# Side-chain swaps in a minibinder for an IS200-like transposase domain

An exposed β-strand edge poses a double chemical problem. Its backbone needs hydrogen-bond partners at exact distances, while the nonpolar surfaces beside it need to be covered by side chains that leave those distances intact. The site studied here, on a bacterial transposase IS200-like domain-containing protein, presented such an edge to a 92-residue minibinder. All structures and binding effects described here were inferred by computation, not observed in experiments.

Target sequence: MANTYTQIYIQIVFAVKGRQNLIAKEKREELHKFITGIVTNRGQKLFAVFAMPDHVHILVSIGPTILISDLVRDIKAGSSKFINDKKWTKEKFNWQEGYGAFSYSKSSVDSVVKYILNQEEHHKNKTFKNEYLDFLEKFDIEYNPKYLFDWIE

Starting binder sequence: QPTHFIINVEVELEDGSVVLVAIRFNKKNAEKQTIAEVKYAARGPPVLAEKVLRAAHRNPHDLDKIEAKAREAAKEEGYKVVSVTVRRRDVN

Backbone model:
């Protein structure tokens, strides 16, 4: 079969450990460029990235030769090292363990890009916790609130 | 008449970590849908969450097999499992 590869469009979301507000607004652009570099160096396409003080949204397409988990690991490990080497924070910077991933059809990509790039405005009226819970409910993910709250508060 | 169904997988681990996976299939051709054609959400330790997602994707009609594969994946990744719950729900 000539081309069995199908692009996967994934929004990846992960938070600063303990939901601390450690990503300063003036550092945002530099972090975005660094994350973009990780994605493109892996041969994948980044559509959008936006860093809020306590969490990051990324939309990528990946091919079948890349595991989503490997890409996420590279992004988190590389960016945490970058932040620590630059001494952006008073204490050692860590991401929270885990991540959320949400798949989309190709036709949804433009809408998701707009959503990601409007994060600062979006969060004036909605917390990351409520946004993520709304998304889990839309996808019918059953969860034990005990475990979920530690991650997203 | 429901046109789709959702498989939900929850894996509780002894270290307090949790994997949550939801994957939505078209009932008409679920076993032929590629990972790019299904809609899903996954949360948890990245490698384990991806393995659980792929187990559900590959076994849309065999919930016992999804559970077995999830337990196997957790063992492979060095976790001890508290519980695995696999459920199916018809949706539009």
């Amino acid at each position: 079969m000539a081309n069995t590869y199908t692009q996967i469009y994934i929004q990846i979301v992960f938070a600063v450990k303990g939901r601390q507000n450690l990503i300063a607004k003036e550092k945002r652009e530099e972090l975005h460029k660094f994350i973009t570099g990780i994605v493109t160096n892996r041969g994948q396409k980044l559509f959008a990235v936006f860093a809020m003080p306590d969490h990051v949204h990324i939309l990528v397409s990946i091919g079948p030769t890349i595991l989503i988990s490997d890409l996420v690991r590279d992004i988190k490990a590389g960016s945490s090292k970058f932040i620590n080497d630059k001494k952006w924070t008073k204490e050692k910077f860590n991401w929270q363990e885990g991540y959320g991933a949400f798949s989309y059809s190709k036709s949804s990509v433009d809408s998701v890009v707009k959503y990601i790039l409007n994060q600062e405005e979006h969060h004036k009226n909605k917390t990351f916790k409520n946004e993520y819970l709304d998304f889990l409910e839309k996808f019918d993910i059953e969860y034990n609130p005990k475990y979920l709250f530690d991650w997203i508060e | 008449q429901p046109t789709h169904f959702i498989i939900n997988v929850e894996v509780e681990l002894e270290d307090g970590s949790v994997v949550l996976v939801a994957i939505r299939f078209n009932k008409k051709n679920a076993e032929k849908q590629t990972i790019a054609e299904v809609k899903y959400a996954a949360r948890g330790p990245p490698v384990l969450a991806e393995k659980v997602l792929r187990a559900a994707h590959r076994n849309p009609h065999d919930l016992d097999k999804i559970e077995a594969k999830a337990r196997e994946a957790a063992k492979e990744e060095g976790y001890k499992v508290v519980s695995v719950t696999v459920r199916r729900r018809d949706v539009n």

In the starting model, the binder's third strand and the following loop ran along the target strand, with binder Tyr40, Ala42 and Gly44 forming backbone hydrogen bonds to target Ser103, Ala101 and Tyr99, respectively. The binder's first helix met target Leu67 to Ser69, and its other strands faced the target segment from Asp140 to Tyr147. Each round ranked one variant against the current lead, which was initially the starting design.

## The paired strand and its surroundings

Round 1 changed binder Val38 to Gln and Gly44 to Asn. These loop residues flanked the third strand, their backbones hydrogen-bonding to target Ser103 and Tyr99, respectively. The pair was predicted to be severely damaging, and the variant could not be placed reliably on the target. Glycine may allow a backbone shape or close approach that asparagine hinders, although the two effects were not separated.

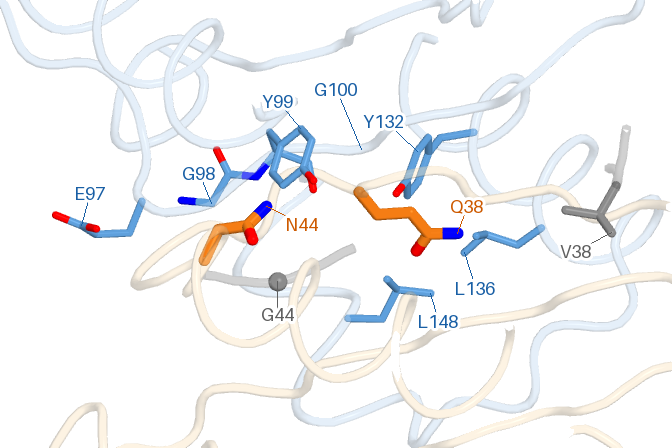
Binder Val38 to Gln and Gly44 to Asn, overlaid on the earlier pose near target Gly98, Tyr99 and Gly100, with old side chains gray, new ones orange and target residues blue. Only one of the repeated predictions is pictured each time, with dashes for its possible hydrogen bonds; the discussion ignores those that don't recur across predictions.

Round 2 swapped Glu50 to Phe in the binder's first helix. The glutamate lay against target Leu67, Ile68 and Ser69, hydrogen-bonding to the backbone of Ile68 and Ser69 and to the Ser69 side chain. The modelled interaction became much weaker, leaving no dependable new contacts. A carboxylate suits the free backbone NH groups at the start of a helix, and the loss probably arose because a phenyl ring cannot satisfy them.

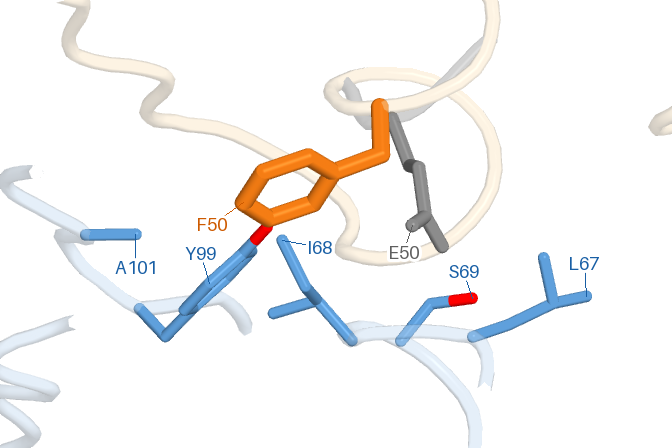
Binder Glu50 to Phe, overlaid on the earlier pose beside target Leu67, Ile68 and Ser69.

Round 3 combined binder Ala22 to Ile with Ala42 to Pro. Ala22, on the second strand, touched target Ile141, while Ala42 paired with the backbone of target Ala101. By the model, this variant was far less likely to bind, and its position was uncertain. Proline lacks an amide hydrogen and fits poorly within a strand, which made it a plausible cause, but crowding by the isoleucine could not be excluded.

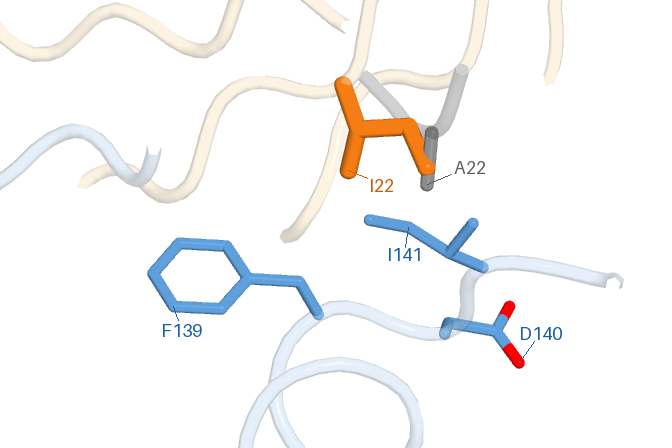
Binder Ala22 to Ile, with target Phe139, Asp140 and Ile141.

In round 4, the binder swaps were Gly44 to Thr and Glu50 to Trp. The glycine had bonded to the backbone of target Tyr99, and the glutamate to target Ile68 and Ser69. Predicted binding fell sharply, and no credible complex emerged. Tryptophan presumably shared phenylalanine's inability to replace the carboxylate, while the branched threonine may have added strain in the loop.

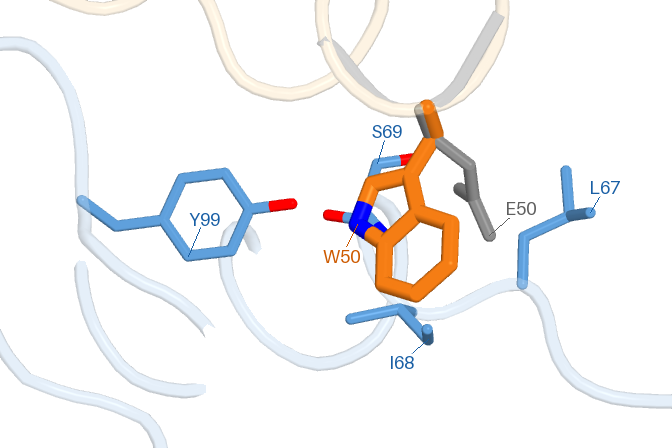
Binder Glu50 to Trp, superimposed on the earlier pose with target Leu67, Ile68, Ser69 and Tyr99.

Round 5 paired binder Asn8 to Lys with Glu50 to Phe. Asn8, on the first strand, hydrogen-bonded to the backbone of target Asp140, while Glu50 held the start of the target helix at Ile68. The combination was predicted to be highly damaging and gave no trustworthy geometry. Since Glu50 to Phe had caused a large loss alone, the result showed only that the lysine did not compensate.

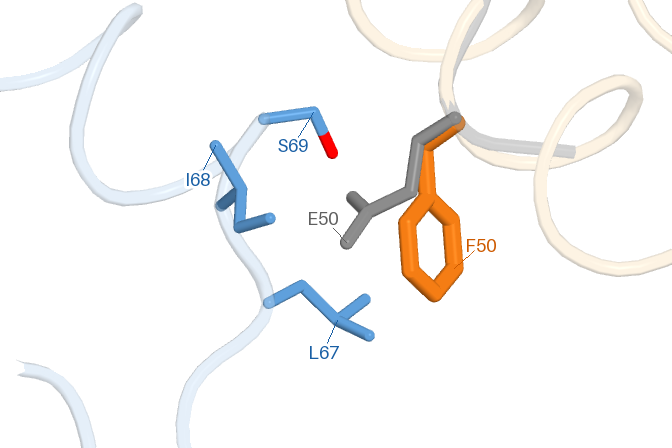
Binder Glu50 to Phe, laid over the earlier pose next to target Leu67, Ile68 and Ser69.

## The middle of the third strand and the preceding loop

Round 6 changed binder Ala41 to Ile and Arg54 to Glu. Ala41 sat among target Phe102, Phe139 and Ile141, whereas Arg54, in the first helix, had no persistent partner on the target. The modelled interaction weakened greatly, and the new contacts could not be assigned. Isoleucine may have been too bulky for the alanine's place, though the charge reversal could also have mattered.

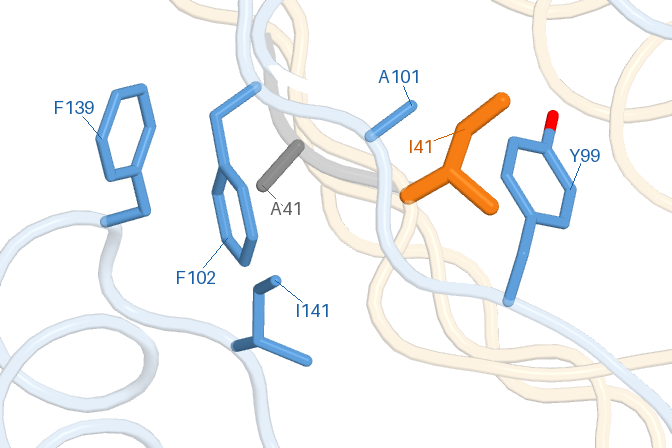
Binder Ala41 to Ile, overlaid on the earlier pose among target Phe102, Phe139 and Ile141.

Round 7 made the single binder swap Ala41 to Leu, replacing the methyl group that faced the same nonpolar cluster. The variant was much less likely to bind, by the model, and had no well-defined bound arrangement. Here the loss belonged to position 41 alone. Leucine matched its neighbours chemically, so size was the likely problem: a side chain that overfills this space could push the paired backbones apart.

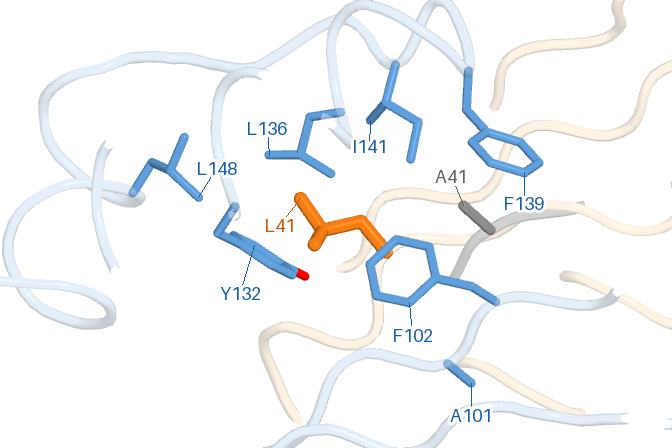
Binder Ala41 to Leu, superimposed on the earlier pose with target Phe102, Leu136, Phe139 and Ile141.

Round 8 brought together binder Ala36 to Tyr and Ala41 to Glu. Ala36, in the loop before the third strand, rested on target Thr6, and Ala41 on the cluster around target Phe102. A large loss of binding was predicted, with no reliable placement. Burying a larger, charged group among nonpolar residues was probably costly, and the tyrosine may have crowded the loop as well.

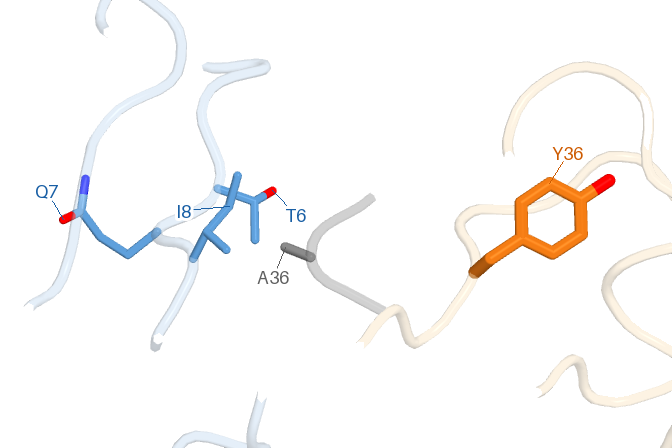
Binder Ala36 to Tyr, overlaid on the earlier pose beside target Thr6, Gln7 and Ile8.

Round 9 swapped binder Asn8 to Glu and Ala41 to Thr, altering the residues that met the target's Asp140 backbone and its Phe102 cluster, respectively. The modelled interaction was again far weaker, and the complex was too uncertain to interpret. Threonine is larger and more polar than alanine, while the glutamate would have brought negative charge close to target Asp140. Either might have accounted for the loss.

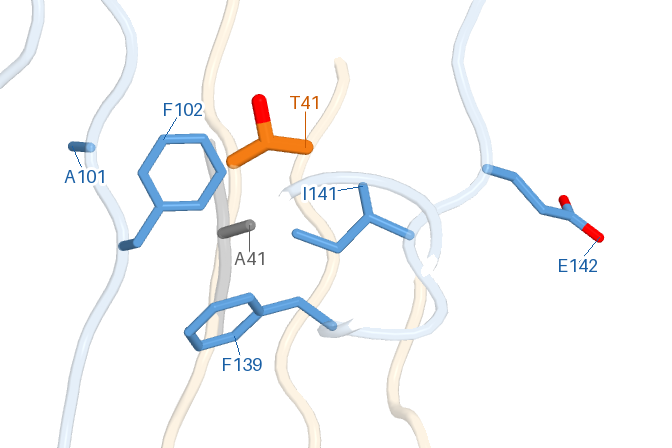
Binder Ala41 to Thr, with target Phe102, Phe139 and Ile141.

Round 10 tested binder Ala36 to Phe alone, at the loop contact with target Thr6. This swap was predicted to be strongly damaging. No dependable contacts were available to explain it, but the result suggested that the loop could not accommodate an aromatic ring, in keeping with the tyrosine variant of round 8.

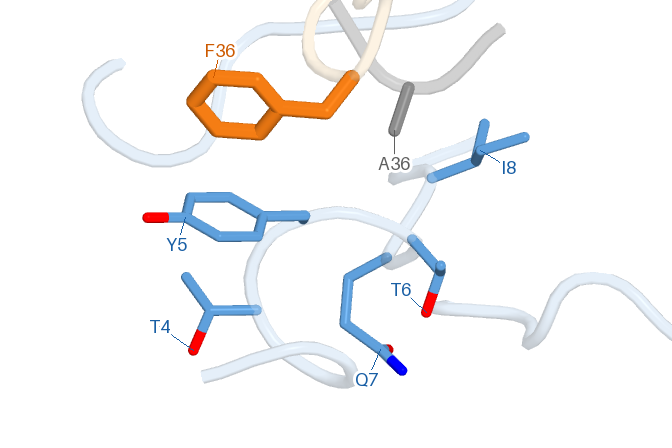
Binder Ala36 to Phe, with the target segment from Thr4 to Ile8.

## The second strand and the first helix

Round 11 combined binder Val18 to Glu with Glu50 to Leu. Val18, on the second strand, lay against target Tyr147, and Glu50 supplied the hydrogen bonds to target Ile68 and Ser69. The model rated the variant far less likely to bind and gave it no settled position. Leucine, like the aromatic replacements, could not have kept the carboxylate's bonds. Any further cost of placing a charge against Tyr147 remained unresolved.

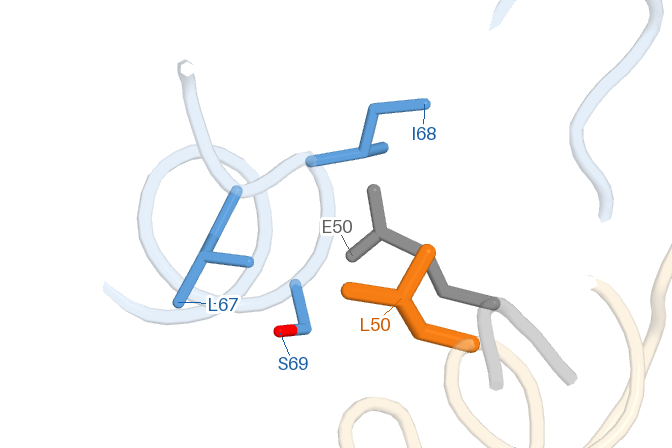
Binder Glu50 to Leu, with target Leu67, Ile68 and Ser69.

Round 12 changed Leu20 to Phe on the binder's second strand, where the leucine nestled against target Ile141 and Tyr143. Predicted binding dropped steeply, and the ring's contacts could not be established. Both side chains are hydrophobic, so shape may have been decisive, with a broad, rigid ring fitting poorly where the smaller leucine had sat.

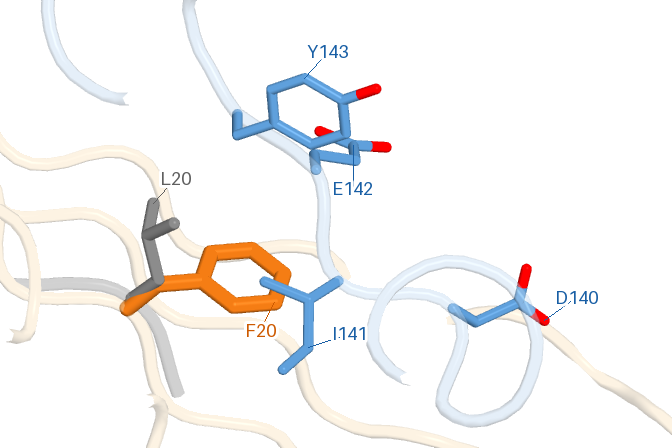
Binder Leu20 to Phe, laid over the earlier pose near target Ile141 and Tyr143.

## Side chains across the binder's sheet

Round 13 swapped binder Ala42 to Val, at the position whose backbone paired with target Ala101. The modelled interaction got much weaker, with no convincing bound structure. Valine retains its amide hydrogen and generally favors strands, so the loss pointed to limited room. Crowding could also have applied to the proline in round 3.

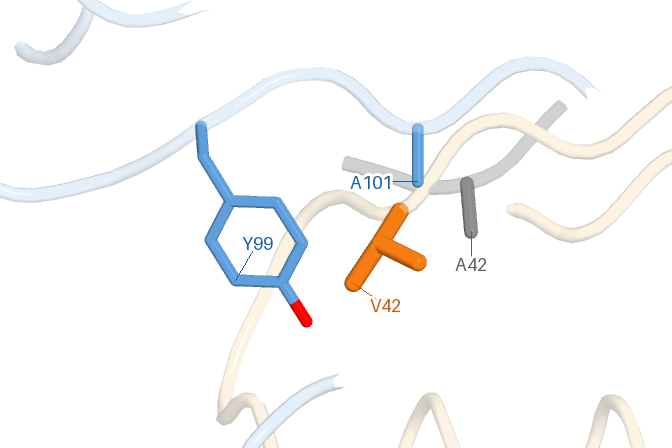
Binder Ala42 to Val, with target Tyr99 and Ala101.

Round 14 combined binder Glu12 to Ile with Tyr40 to Trp. Glu12, on the first strand, touched target Tyr147. Tyr40 lay against target Ile10 and Ser103 and hydrogen-bonded to Ser103 through its backbone. The pair was predicted to be strongly advantageous, and the variant became the current lead, carrying both swaps forward.

Ile12 still touched Tyr147. Trp40 kept the tyrosine's contacts and backbone bonds while also reaching target Ile8, Ile68 and Ala101. The larger indole probably covered this nonpolar patch more fully, and isoleucine may have suited the Tyr147 ring better than a charged side chain had. Neither swap was tested alone, so the gain could not be assigned to either.

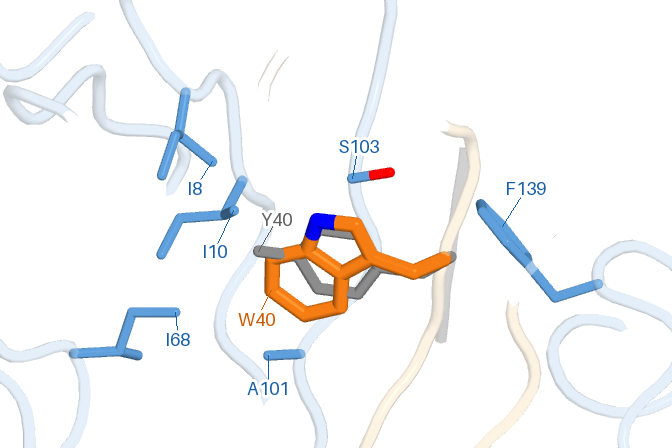
Binder Tyr40 to Trp, with target Ile8, Ile10, Ile68, Ala101 and Ser103.

Round 15 changed Arg43 to Phe on the binder's third strand. The arginine had rested on target Leu148 and Trp151 in the starting model, but in the current lead it only grazed target Tyr99, Gly100 and Tyr132. The modelled interaction got stronger, by a smaller step than in round 14, and the swap was kept. Phe43 settled against target Gly100, Phe102, Tyr132, Leu136 and Ile141. This largely nonpolar recess probably favored an aromatic ring over a flexible, charged side chain that is costly to remove from water.

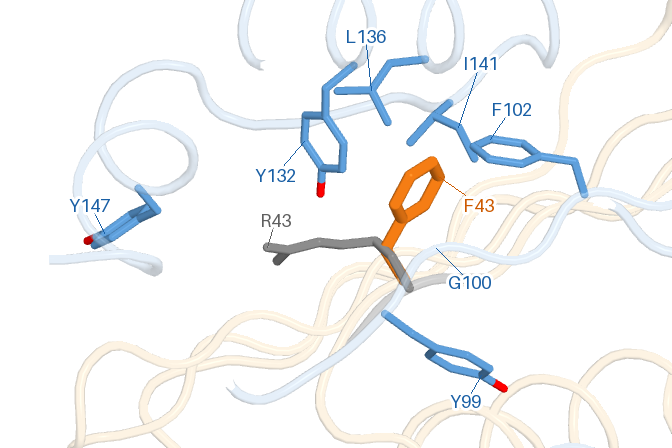
Binder Arg43 to Phe, with target Gly100, Phe102, Tyr132, Leu136 and Ile141.

## The interface as a whole

The highest-ranked design of the series carried Glu12 to Ile, Tyr40 to Trp and Arg43 to Phe. By the model, it was far more likely to bind than the starting design, and its interface was predicted with confidence.

Final binder sequence: QPTHFIINVEVILEDGSVVLVAIRFNKKNAEKQTIAEVKWAAFGPPVLAEKVLRAAHRNPHDLDKIEAKAREAAKEEGYKVVSVTVRRRDVN

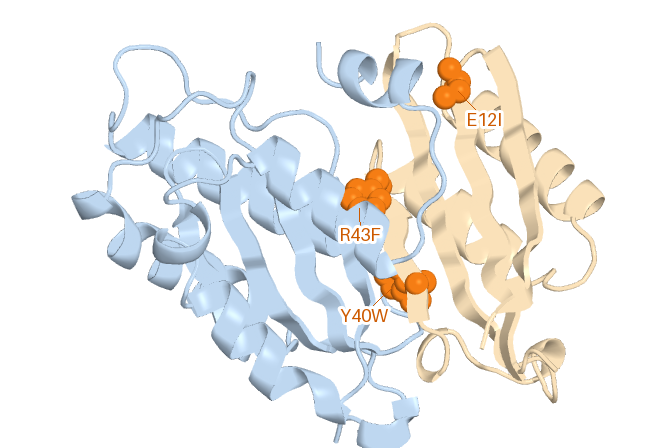
The whole final complex, with the target pale blue, the binder pale orange and the changed side chains Ile12, Trp40 and Phe43 as orange spheres.

The predictions favored a binder whose backbone at positions 40, 42 and 44 paired with target Ser103, Ala101 and Tyr99, with aromatic bulk at selected points. Binder Phe43 suited the recess by target Phe102 and Tyr132. Binder Trp40, over target Ile10 and Ile68, was favored jointly with Ile12 against target Tyr147. At binder position 50, the preference was for glutamate, able to accept hydrogen bonds from target Ile68 and Ser69. Binder Arg87 and Arg89 formed salt bridges with the target's acidic Asp140 and Glu142 loop, but were never varied.

The predictions also favored keeping the binder's small alanines at 36, 41 and 42 and its leucine at 20. Glycine at 44 and asparagine at 8 appeared prudent, on the weaker evidence of paired swaps. The changes to avoid, by the model, were added bulk at the close-fitting positions, even when hydrophobic, and nonpolar replacements for the carboxylate at position 50.